# Questions to put to a nanobody interface

The target is the YhcH/YjgK/YiaL family protein from Bacteroidota.

Target sequence: MILDSVDNIEFYKSFNADIYEGLQFIKNAPVDIALGEYPISANVKALVMEYETKIDNGFGYEAHKRVIDIQFPFIGKELVKYVTLDKLSAYTAYDEVKDVTFYRTTEPESEVVIGNGIYGIFFPIDAHAPQHCYSNMPEYIKKIVIKIKVT

Starting nanobody, numbered sequentially from its first residue: QVQLQESGGGLVQAGGSLRLSCAASERSFGRVVRGWFRQGPGKEREFAAAIRWHSGKTYYADSVKGRFTISRDNDKNTVYLQMNSLKPDDTAVYYCAAATMSYGDTYLREDAYDYWGQGTQVTVSS

The two are predicted to dock like this:
């Protein structure tokens, strides 16, 4: 898992070209970007969505087999809980269409805040539980999610 | 659980007006998109209007555009549908709906809404 500022995206230029392409989209997006799905390249697309944060997101942890996620709240901040997959128990079968499995844990978890210029990158081994309130109060989120195919 | 309660339905003559209201029981949920759907006699339920809570941006089905106005009252957690120049074809059960997440044009789809009211009957006589 990577947690970093949009001011530092040039650091990733040599790390992974598809990740860098996704980060450039985030940095260049207008604040009033319309909700929807945006193809960027053969391996990279963006989803622009809105929701309210919750004290409990209701679904626990998710992980993806076929994509890397970059998550960046344009408006608002959210708490994301993080645990490596080896600490988790799946409670759903893998959904081939949505590329998702859901998990629960009783283990201690890590918490990070994304938004206000901070993004998170979640690899297939990174189970993450987004959409949580960081302040115990629901908050409006407008978010860009970059989906990067792993090959 | 969020509960949505419609009010303001009834019988009206063609050319008349009605104002529907939809109050939500909980302030903290269903404040992303609010929508109105309607189901006429023998018809499938169809989209009528929607509003994005934070931006105030509004959307209308072509059949109601220019005659219906959706609005919201943030303090009362309530959405309104002002229906003017009513026609017999507007006769339907009107349903209020709320979504906790939205992207693209998902406001058009029934399956994108998490909460639904029981509906209120609007009847337009000729």

Every structure and every effect on binding described here is computed from models, and none has been tested at the bench.

## The first and third loops

If p.Ser28Arg in CDR1 and p.Tyr103Asn in CDR3 were adopted together, would the pair be worth keeping for binding purposes?

Prediction: Yes, binding improves with it, and both replacements carry forward. At the start, Ser28 only grazes the target's Glu52 and Pro138; Arg28 adds a light touch on the target's Met137. Tyr103 rests against the target's Met49, while Asn103 trades that for slight contacts with Leu35, Gly36, Val48 and Met49. Nearby, the binder's Phe29 now lies against Pro138. A longer side chain at 28 may help, but the mutant doesn't separate the two replacements.

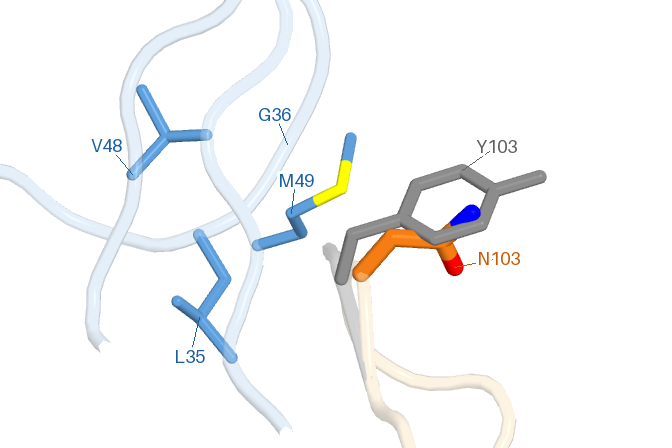
Close-up of p.Tyr103Asn, with the old side chain in gray, the new one in orange and the target's Leu35, Gly36, Val48 and Met49 in blue. These views use one predicted model apiece and draw its polar contacts as dashes; only those that persist from model to model count as bonds in the text.

Stay at the tip of CDR3. Do p.Asn103Pro and p.Gly104Leu, made together, leave the binder–target association less stable?

Prediction: Yes, the association becomes less stable, so the running best keeps Asn103 and Gly104. Pro103 loses the light contacts Asn103 makes with the target. Leu104 does the opposite: where Gly104 just reaches the target's Leu35, the leucine settles against Leu35 and Gly36. Extra greasy contact at 104 evidently doesn't rescue this pair. Proline's rigidity may be part of the cost, though the two replacements can't be told apart.

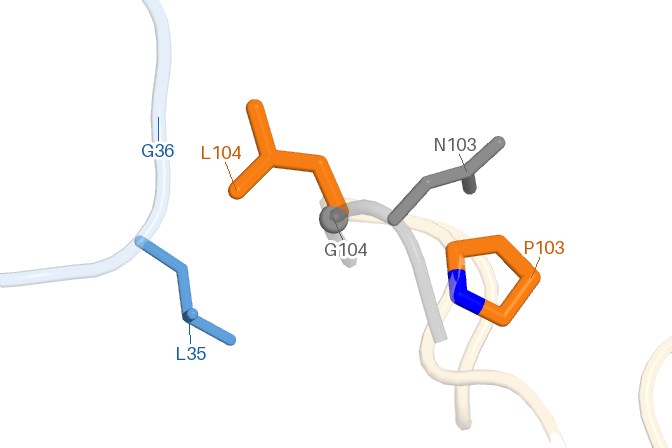
Close-up of p.Asn103Pro and p.Gly104Leu, with the old binder laid onto the new pose and the target's Leu35 and Gly36 drawn.

Now a single replacement in CDR1. With respect to the target, is the p.Val32Asn mutant an improvement on the running best?

Prediction: No, it is a large step backward, and Val32 stays. In the running best, Val32 nestles against the target's Glu50, Tyr51 and Glu52. For Asn32, the model offers no reliable placement against the target, so there are no new contacts to read. Valine is apolar and asparagine is polar, which probably suits this packed spot less well.

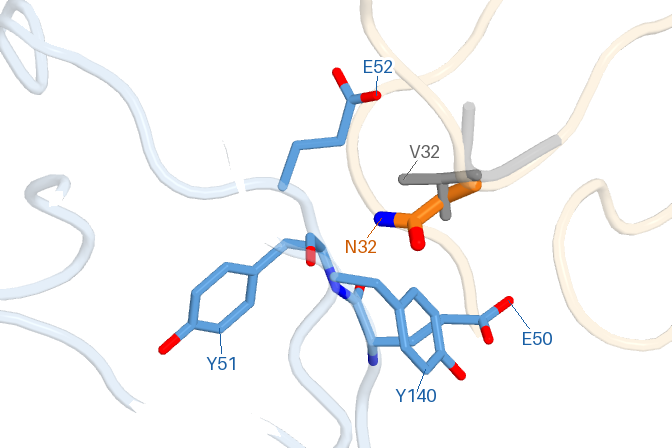
Close-up of p.Val32Asn, with the variant laid onto the earlier design's pose and the target's Glu50, Tyr51, Glu52 and Tyr140 drawn.

Back to CDR3. If p.Thr100Met and p.Asn103Val were adopted, would they be worth keeping for binding purposes?

Prediction: No, binding declines with them, and the running best is unchanged. Thr100 shares a backbone-to-backbone hydrogen bond with the target's Glu52. Met100 shows only glancing contacts, with Glu50, Tyr51, Glu52 and Lys54. Val103, meanwhile, gains firm contact with Met49. The lost hydrogen bond may outweigh that apolar gain, but the mutant tests both replacements at once.

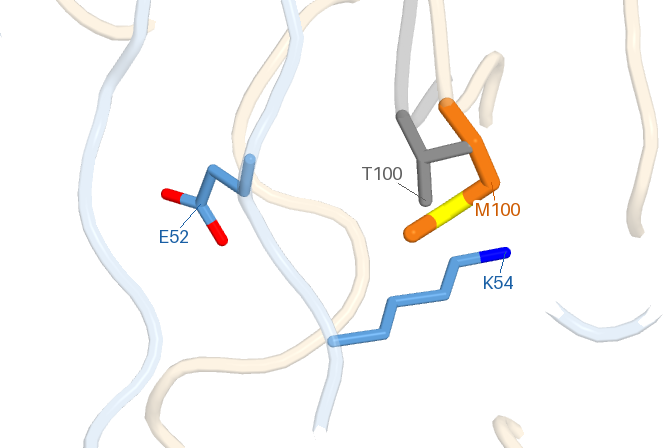
Close-up of p.Thr100Met, with the target's Glu52 and Lys54 drawn.

## The first and second loops

Does pairing p.Arg28Lys in CDR1 with p.His54Thr in CDR2 make the association less stable?

Prediction: Yes, much less stable, so Arg28 and His54 remain. Arg28 lightly touches the target's Glu52, Met137 and Pro138, and His54 lies against the target's Tyr140. Neither Lys28 nor Thr54 is placed with any confidence. Threonine lacks histidine's aromatic ring, a plausible loss beside a tyrosine. Lysine keeps arginine's positive charge, so charge alone doesn't explain the result, and the blame can't be divided.

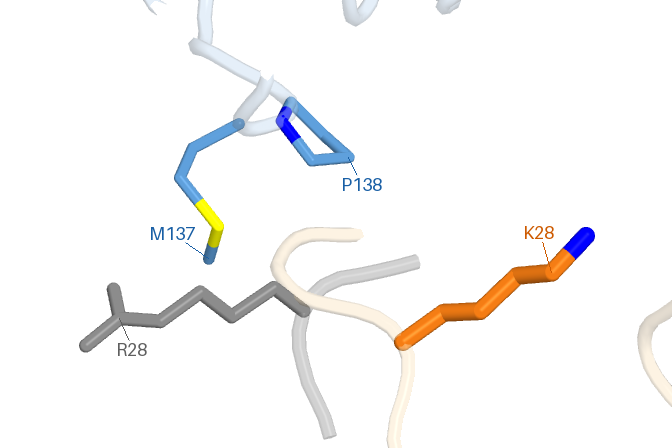
Close-up of p.Arg28Lys, with the target's Met137 and Pro138 drawn.

What about the neighboring position in CDR1? With respect to the target, is the p.Phe29Leu mutant an improvement on the running best?

Prediction: Yes, an improvement, and Leu29 joins the running best. Phe29 rests against the target's Pro138 alone; Leu29 keeps that contact and adds the target's Glu52. The backbone of Val32 also gains a hydrogen bond to Glu52. This is a lone replacement, so the gain belongs to it. A smaller, non-aromatic side chain may simply fit this site better.

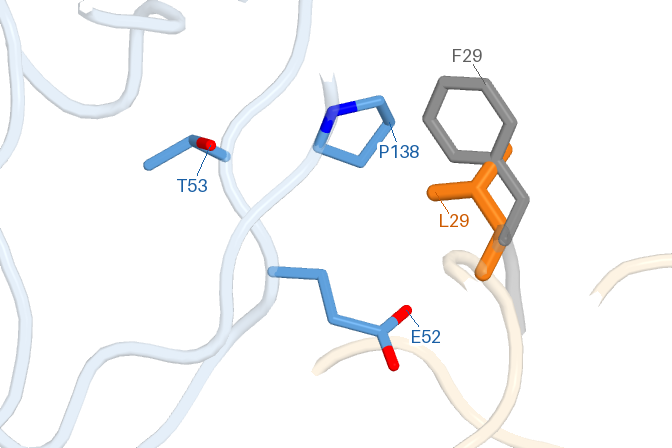
Close-up of p.Phe29Leu, with the target's Glu52, Thr53 and Pro138 drawn.

## The third loop and its partners

If p.Ser102Thr and p.Gly104Ala were adopted in CDR3, would they be worth keeping for binding purposes?

Prediction: Not especially; binding barely changes, and the running best stands. Thr102 preserves the backbone-to-backbone hydrogen bond that Ser102 makes with the target's Glu50, and it also rests against that residue. Ala104 touches Leu35 and Gly36 lightly, where Gly104 reaches only Leu35. Thr100 gains a hydrogen bond to the target's Lys54. Both replacements are small and chemically mild, which fits a small effect.

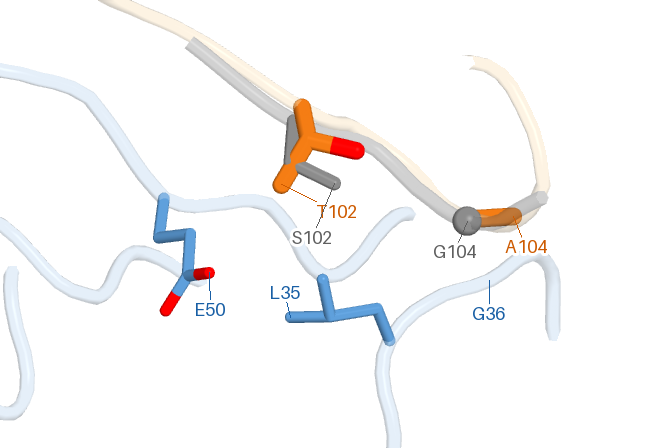
Close-up of p.Ser102Thr and p.Gly104Ala, with the target's Leu35, Gly36 and Glu50 drawn.

Does combining p.Leu29Ile in CDR1 with p.Asn103Ser in CDR3 make the association less stable?

Prediction: Yes, it becomes less stable, and both replacements are dropped. Ile29 loses the contacts that Leu29 makes with Glu52 and Pro138. Arg28 no longer rests on Met137 and Pro138, and the backbone hydrogen bond from the binder's Gly30 to Glu52 disappears. Ser103 fares better locally: its side chain bonds to the backbone of the target's Val48, and it sits against Met49. The widespread CDR1 losses may outweigh those gains, though no single replacement is isolated.

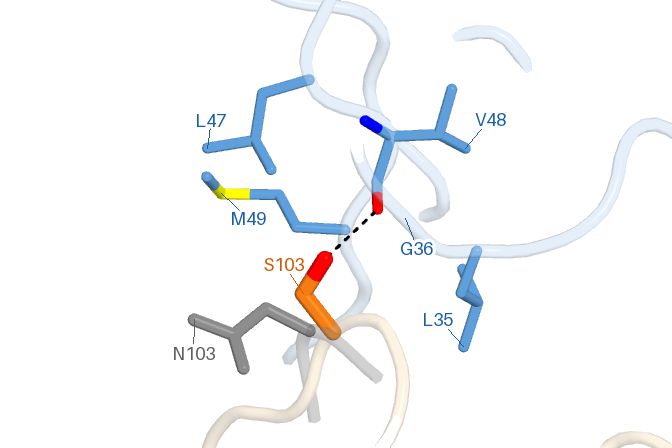
Close-up of p.Asn103Ser, with the target's Leu35, Gly36, Leu47, Val48 and Met49 drawn.

One residue of CDR3 now changes by itself. With respect to the target, is the p.Met101Ser mutant an improvement on the running best?

Prediction: No, a step backward, so Met101 stays. Both Met101 and Ser101 lie against the target's Tyr51, and Asn103 even gains firmer contact with Met49. The backbone hydrogen bond from Val32 to Glu52, however, is lost. Serine is smaller and more polar than methionine, so it probably offers the tyrosine less apolar surface.

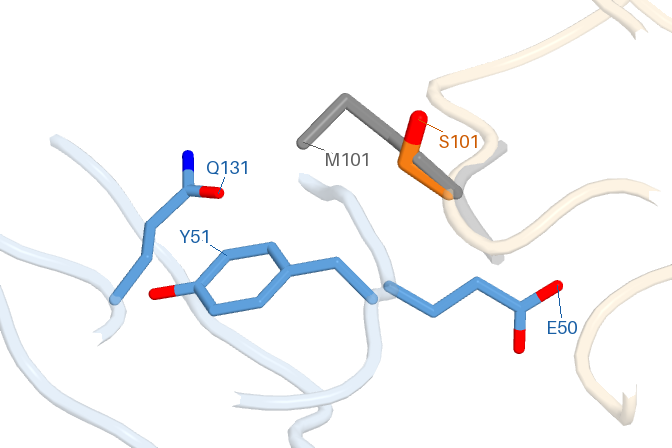
Close-up of p.Met101Ser, with the target's Glu50, Tyr51 and Gln131 drawn.

If p.Gly104Glu and p.Arg109Tyr, both in CDR3, were adopted, would they be worth keeping for binding purposes?

Prediction: Yes, binding improves with them, and both enter the running best. Gly104 has only a faint contact with the target's Leu35; Glu104 rests against Leu35 and Gly36. Thr100 gains a hydrogen bond to Lys54. Neither Arg109 nor Tyr109 holds a lasting contact with the target. Glutamate's added side chain may account for the new contact at 104, but the pair shares the credit.

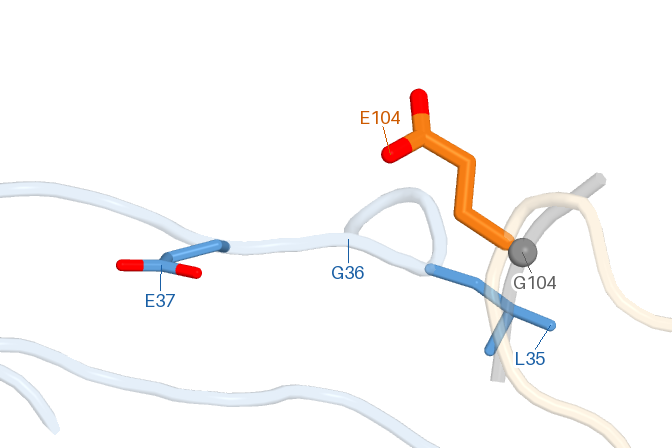
Close-up of p.Gly104Glu, with the target's Leu35, Gly36 and Glu37 drawn.

Does replacing both charged residues, through p.Arg28Val in CDR1 and p.Glu104Tyr in CDR3, make the association less stable?

Prediction: Yes, much less stable; Arg28 and Glu104 are retained. Arg28 lies against Met137 and Pro138, whereas Val28 keeps only Pro138. Tyr104 contacts the same Leu35 and Gly36 as Glu104, so the contact list at 104 reveals no loss. Two hydrogen bonds vanish elsewhere: Val32's backbone to Glu52, and Thr100 to Lys54. Valine's shorter side chain may explain the lost reach at 28, but not necessarily the whole decline.

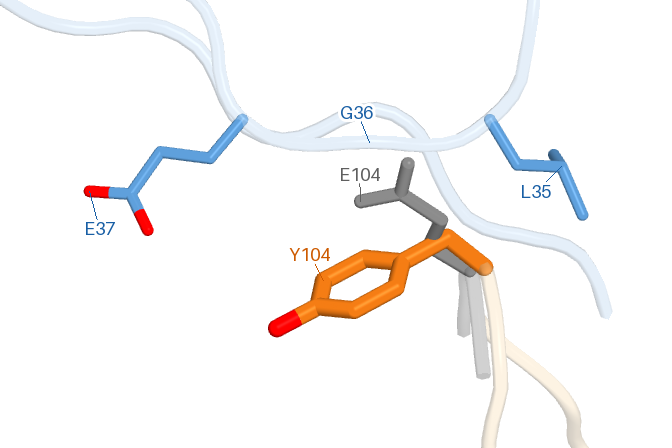
Close-up of p.Glu104Tyr, with the target's Leu35, Gly36 and Glu37 drawn.

With respect to the target, is the mutant carrying p.Asn103Tyr and p.Glu104Gly an improvement on the running best?

Prediction: No, a step backward, and the running best holds. Tyr103 sits against Met49, where Asn103 only brushes Leu35 and Met49. Gly104 has no lasting contact, so Glu104's hold on Leu35 and Gly36 is gone. Glycine has no side chain with which to replace it. That loss may outweigh the tyrosine's gain, although the two replacements arrive together.

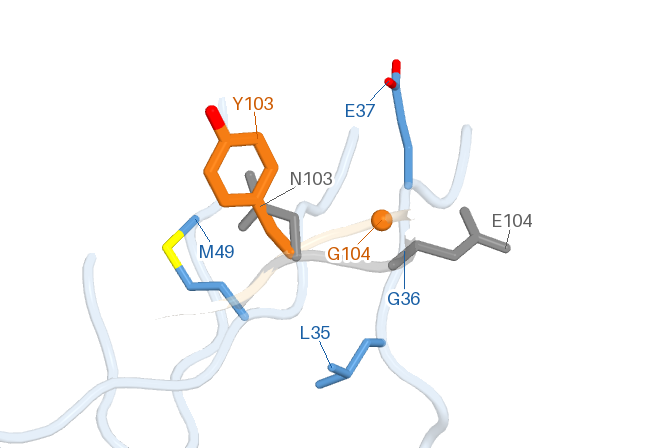
Close-up of p.Glu104Gly and p.Asn103Tyr, with the target's Leu35, Gly36, Glu37 and Met49 drawn.

If p.Val33Arg in CDR1 and p.Met101Arg in CDR3 were adopted, would they be worth keeping for binding purposes?

Prediction: No, binding declines sharply with them, and neither is kept. Val33 makes slight contact with the target's Glu50, and Met101 lies against Tyr51. The model cannot settle either arginine against the target. Two apolar side chains give way to larger, charged ones, which this part of the interface may not accommodate. Which one does more harm remains open.

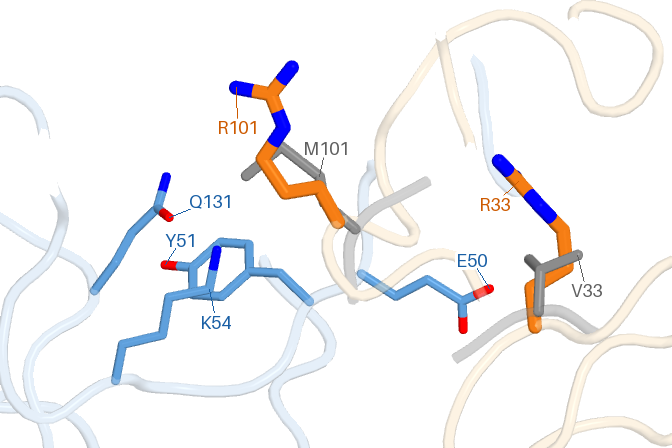
Close-up of p.Met101Arg and p.Val33Arg, with the variant laid onto the earlier design's pose and the target's Glu50, Tyr51, Lys54 and Gln131 drawn.

## The first two loops, revisited

Does p.Asp's opposite charge matter at position 28: does p.Arg28Asp make the association less stable?

Prediction: Yes, it becomes less stable, and Arg28 remains. Arg28 rests firmly on Met137 and Pro138; Asp28 merely skims them and Glu52. Val32's backbone hydrogen bond to Glu52 is also lost. Aspartate is shorter and negatively charged, a poor match near the target's own glutamate. With only one replacement made, the decline traces to it.

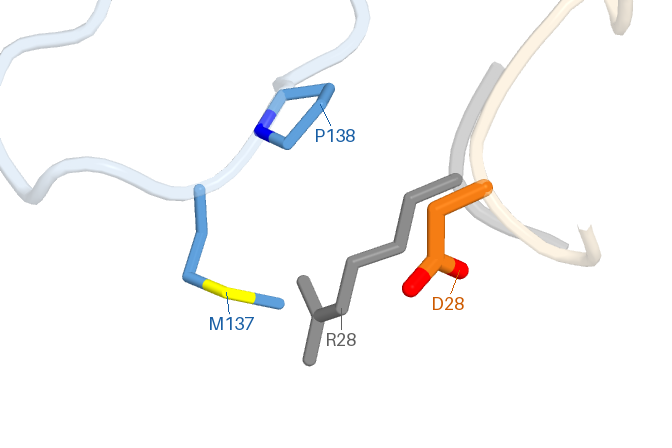
Close-up of p.Arg28Asp, with the target's Met137 and Pro138 drawn.

And in CDR2, with respect to the target, is the p.Arg52Ser mutant an improvement on the running best?

Prediction: No, a step backward, so Arg52 is kept. Arg52 forms a salt bridge with the target's Glu50 and rests against Leu35. Ser52 manages only a slight contact with Glu50, and Val32's backbone hydrogen bond to Glu52 goes too. Serine carries no charge, so it cannot replace the salt bridge, the likeliest reason for the decline.

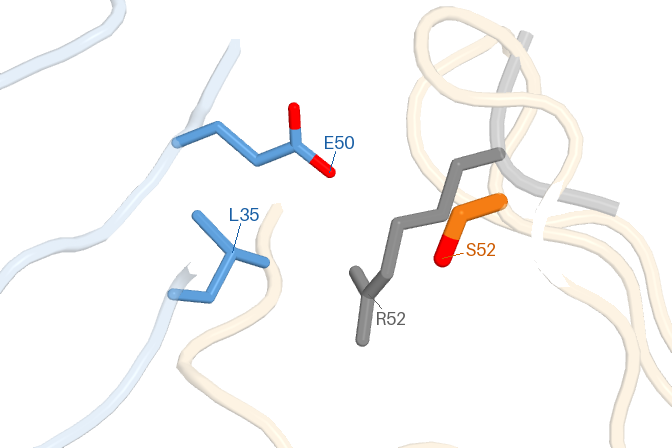
Close-up of p.Arg52Ser, with the target's Leu35 and Glu50 drawn.

If p.Leu29Met in CDR1 and p.Ser102Thr in CDR3 were adopted, would they be worth keeping for binding purposes?

Prediction: No, binding declines greatly with them, and the running best stays put. Met29 keeps Pro138 but loses Glu52, and Val32's backbone hydrogen bond to Glu52 disappears. Thr102 keeps its backbone-to-backbone bond with Glu50 and adds another hydrogen bond to it. These modest contact changes don't fully explain so large a drop, and the pair leaves its cause unresolved.

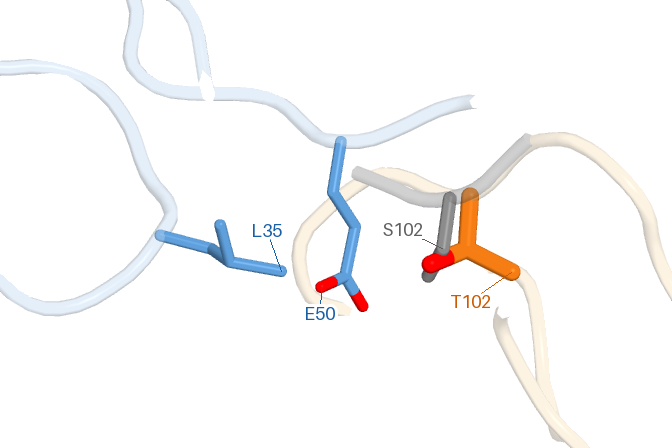
Close-up of p.Ser102Thr, with the target's Leu35 and Glu50 drawn.

The overall best is therefore the running best with Arg28, Leu29, Asn103, Glu104 and Tyr109. It is predicted to bind far better than the start, through an interface modelled with moderate confidence.

Final nanobody sequence: QVQLQESGGGLVQAGGSLRLSCAASERRLGRVVRGWFRQGPGKEREFAAAIRWHSGKTYYADSVKGRFTISRDNDKNTVYLQMNSLKPDDTAVYYCAAATMSNEDTYLYEDAYDYWGQGTQVTVSS

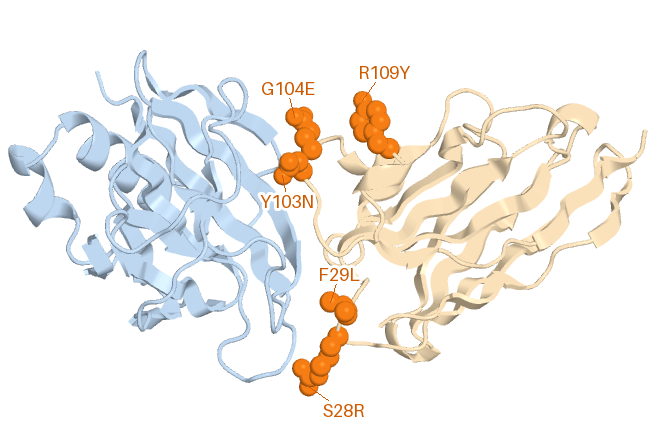
The whole final complex, with the target in pale blue, the binder in pale orange and the side chains that differ from the start as orange spheres.

## What this target wants from a binder

In CDR1, the predictions favor a long, positively charged arginine at 28, beside the target's Met137 and Pro138; aspartate alone is worse there. They favor leucine at 29, which beats phenylalanine directly, while isoleucine and methionine fall short only in paired mutants. Apolar valine at 32 looks important against Glu50, Tyr51 and Glu52, and polar asparagine is best avoided.

In CDR2, they favor arginine at 52, whose charge answers the target's Glu50. Histidine at 54 is a sensible choice beside Tyr140, though its one replacement is tested only alongside another.

In CDR3, apolar methionine at 101 suits Tyr51 better than serine. Threonine at 100 and serine at 102 supply backbone hydrogen bonds to Glu52 and Glu50; threonine at 102 appears tolerable in one pair, but not in another. Asparagine at 103 and glutamate at 104 belong to the best design, yet every test of them is paired, so their separate worth is uncertain. Firmer contact with Met49 from position 103 is no guarantee of better predicted binding.

The broad advice is to keep apolar side chains at 29, 32 and 101, keep positive charge at 28 and 52, and protect the hydrogen bonds to Glu50 and Glu52.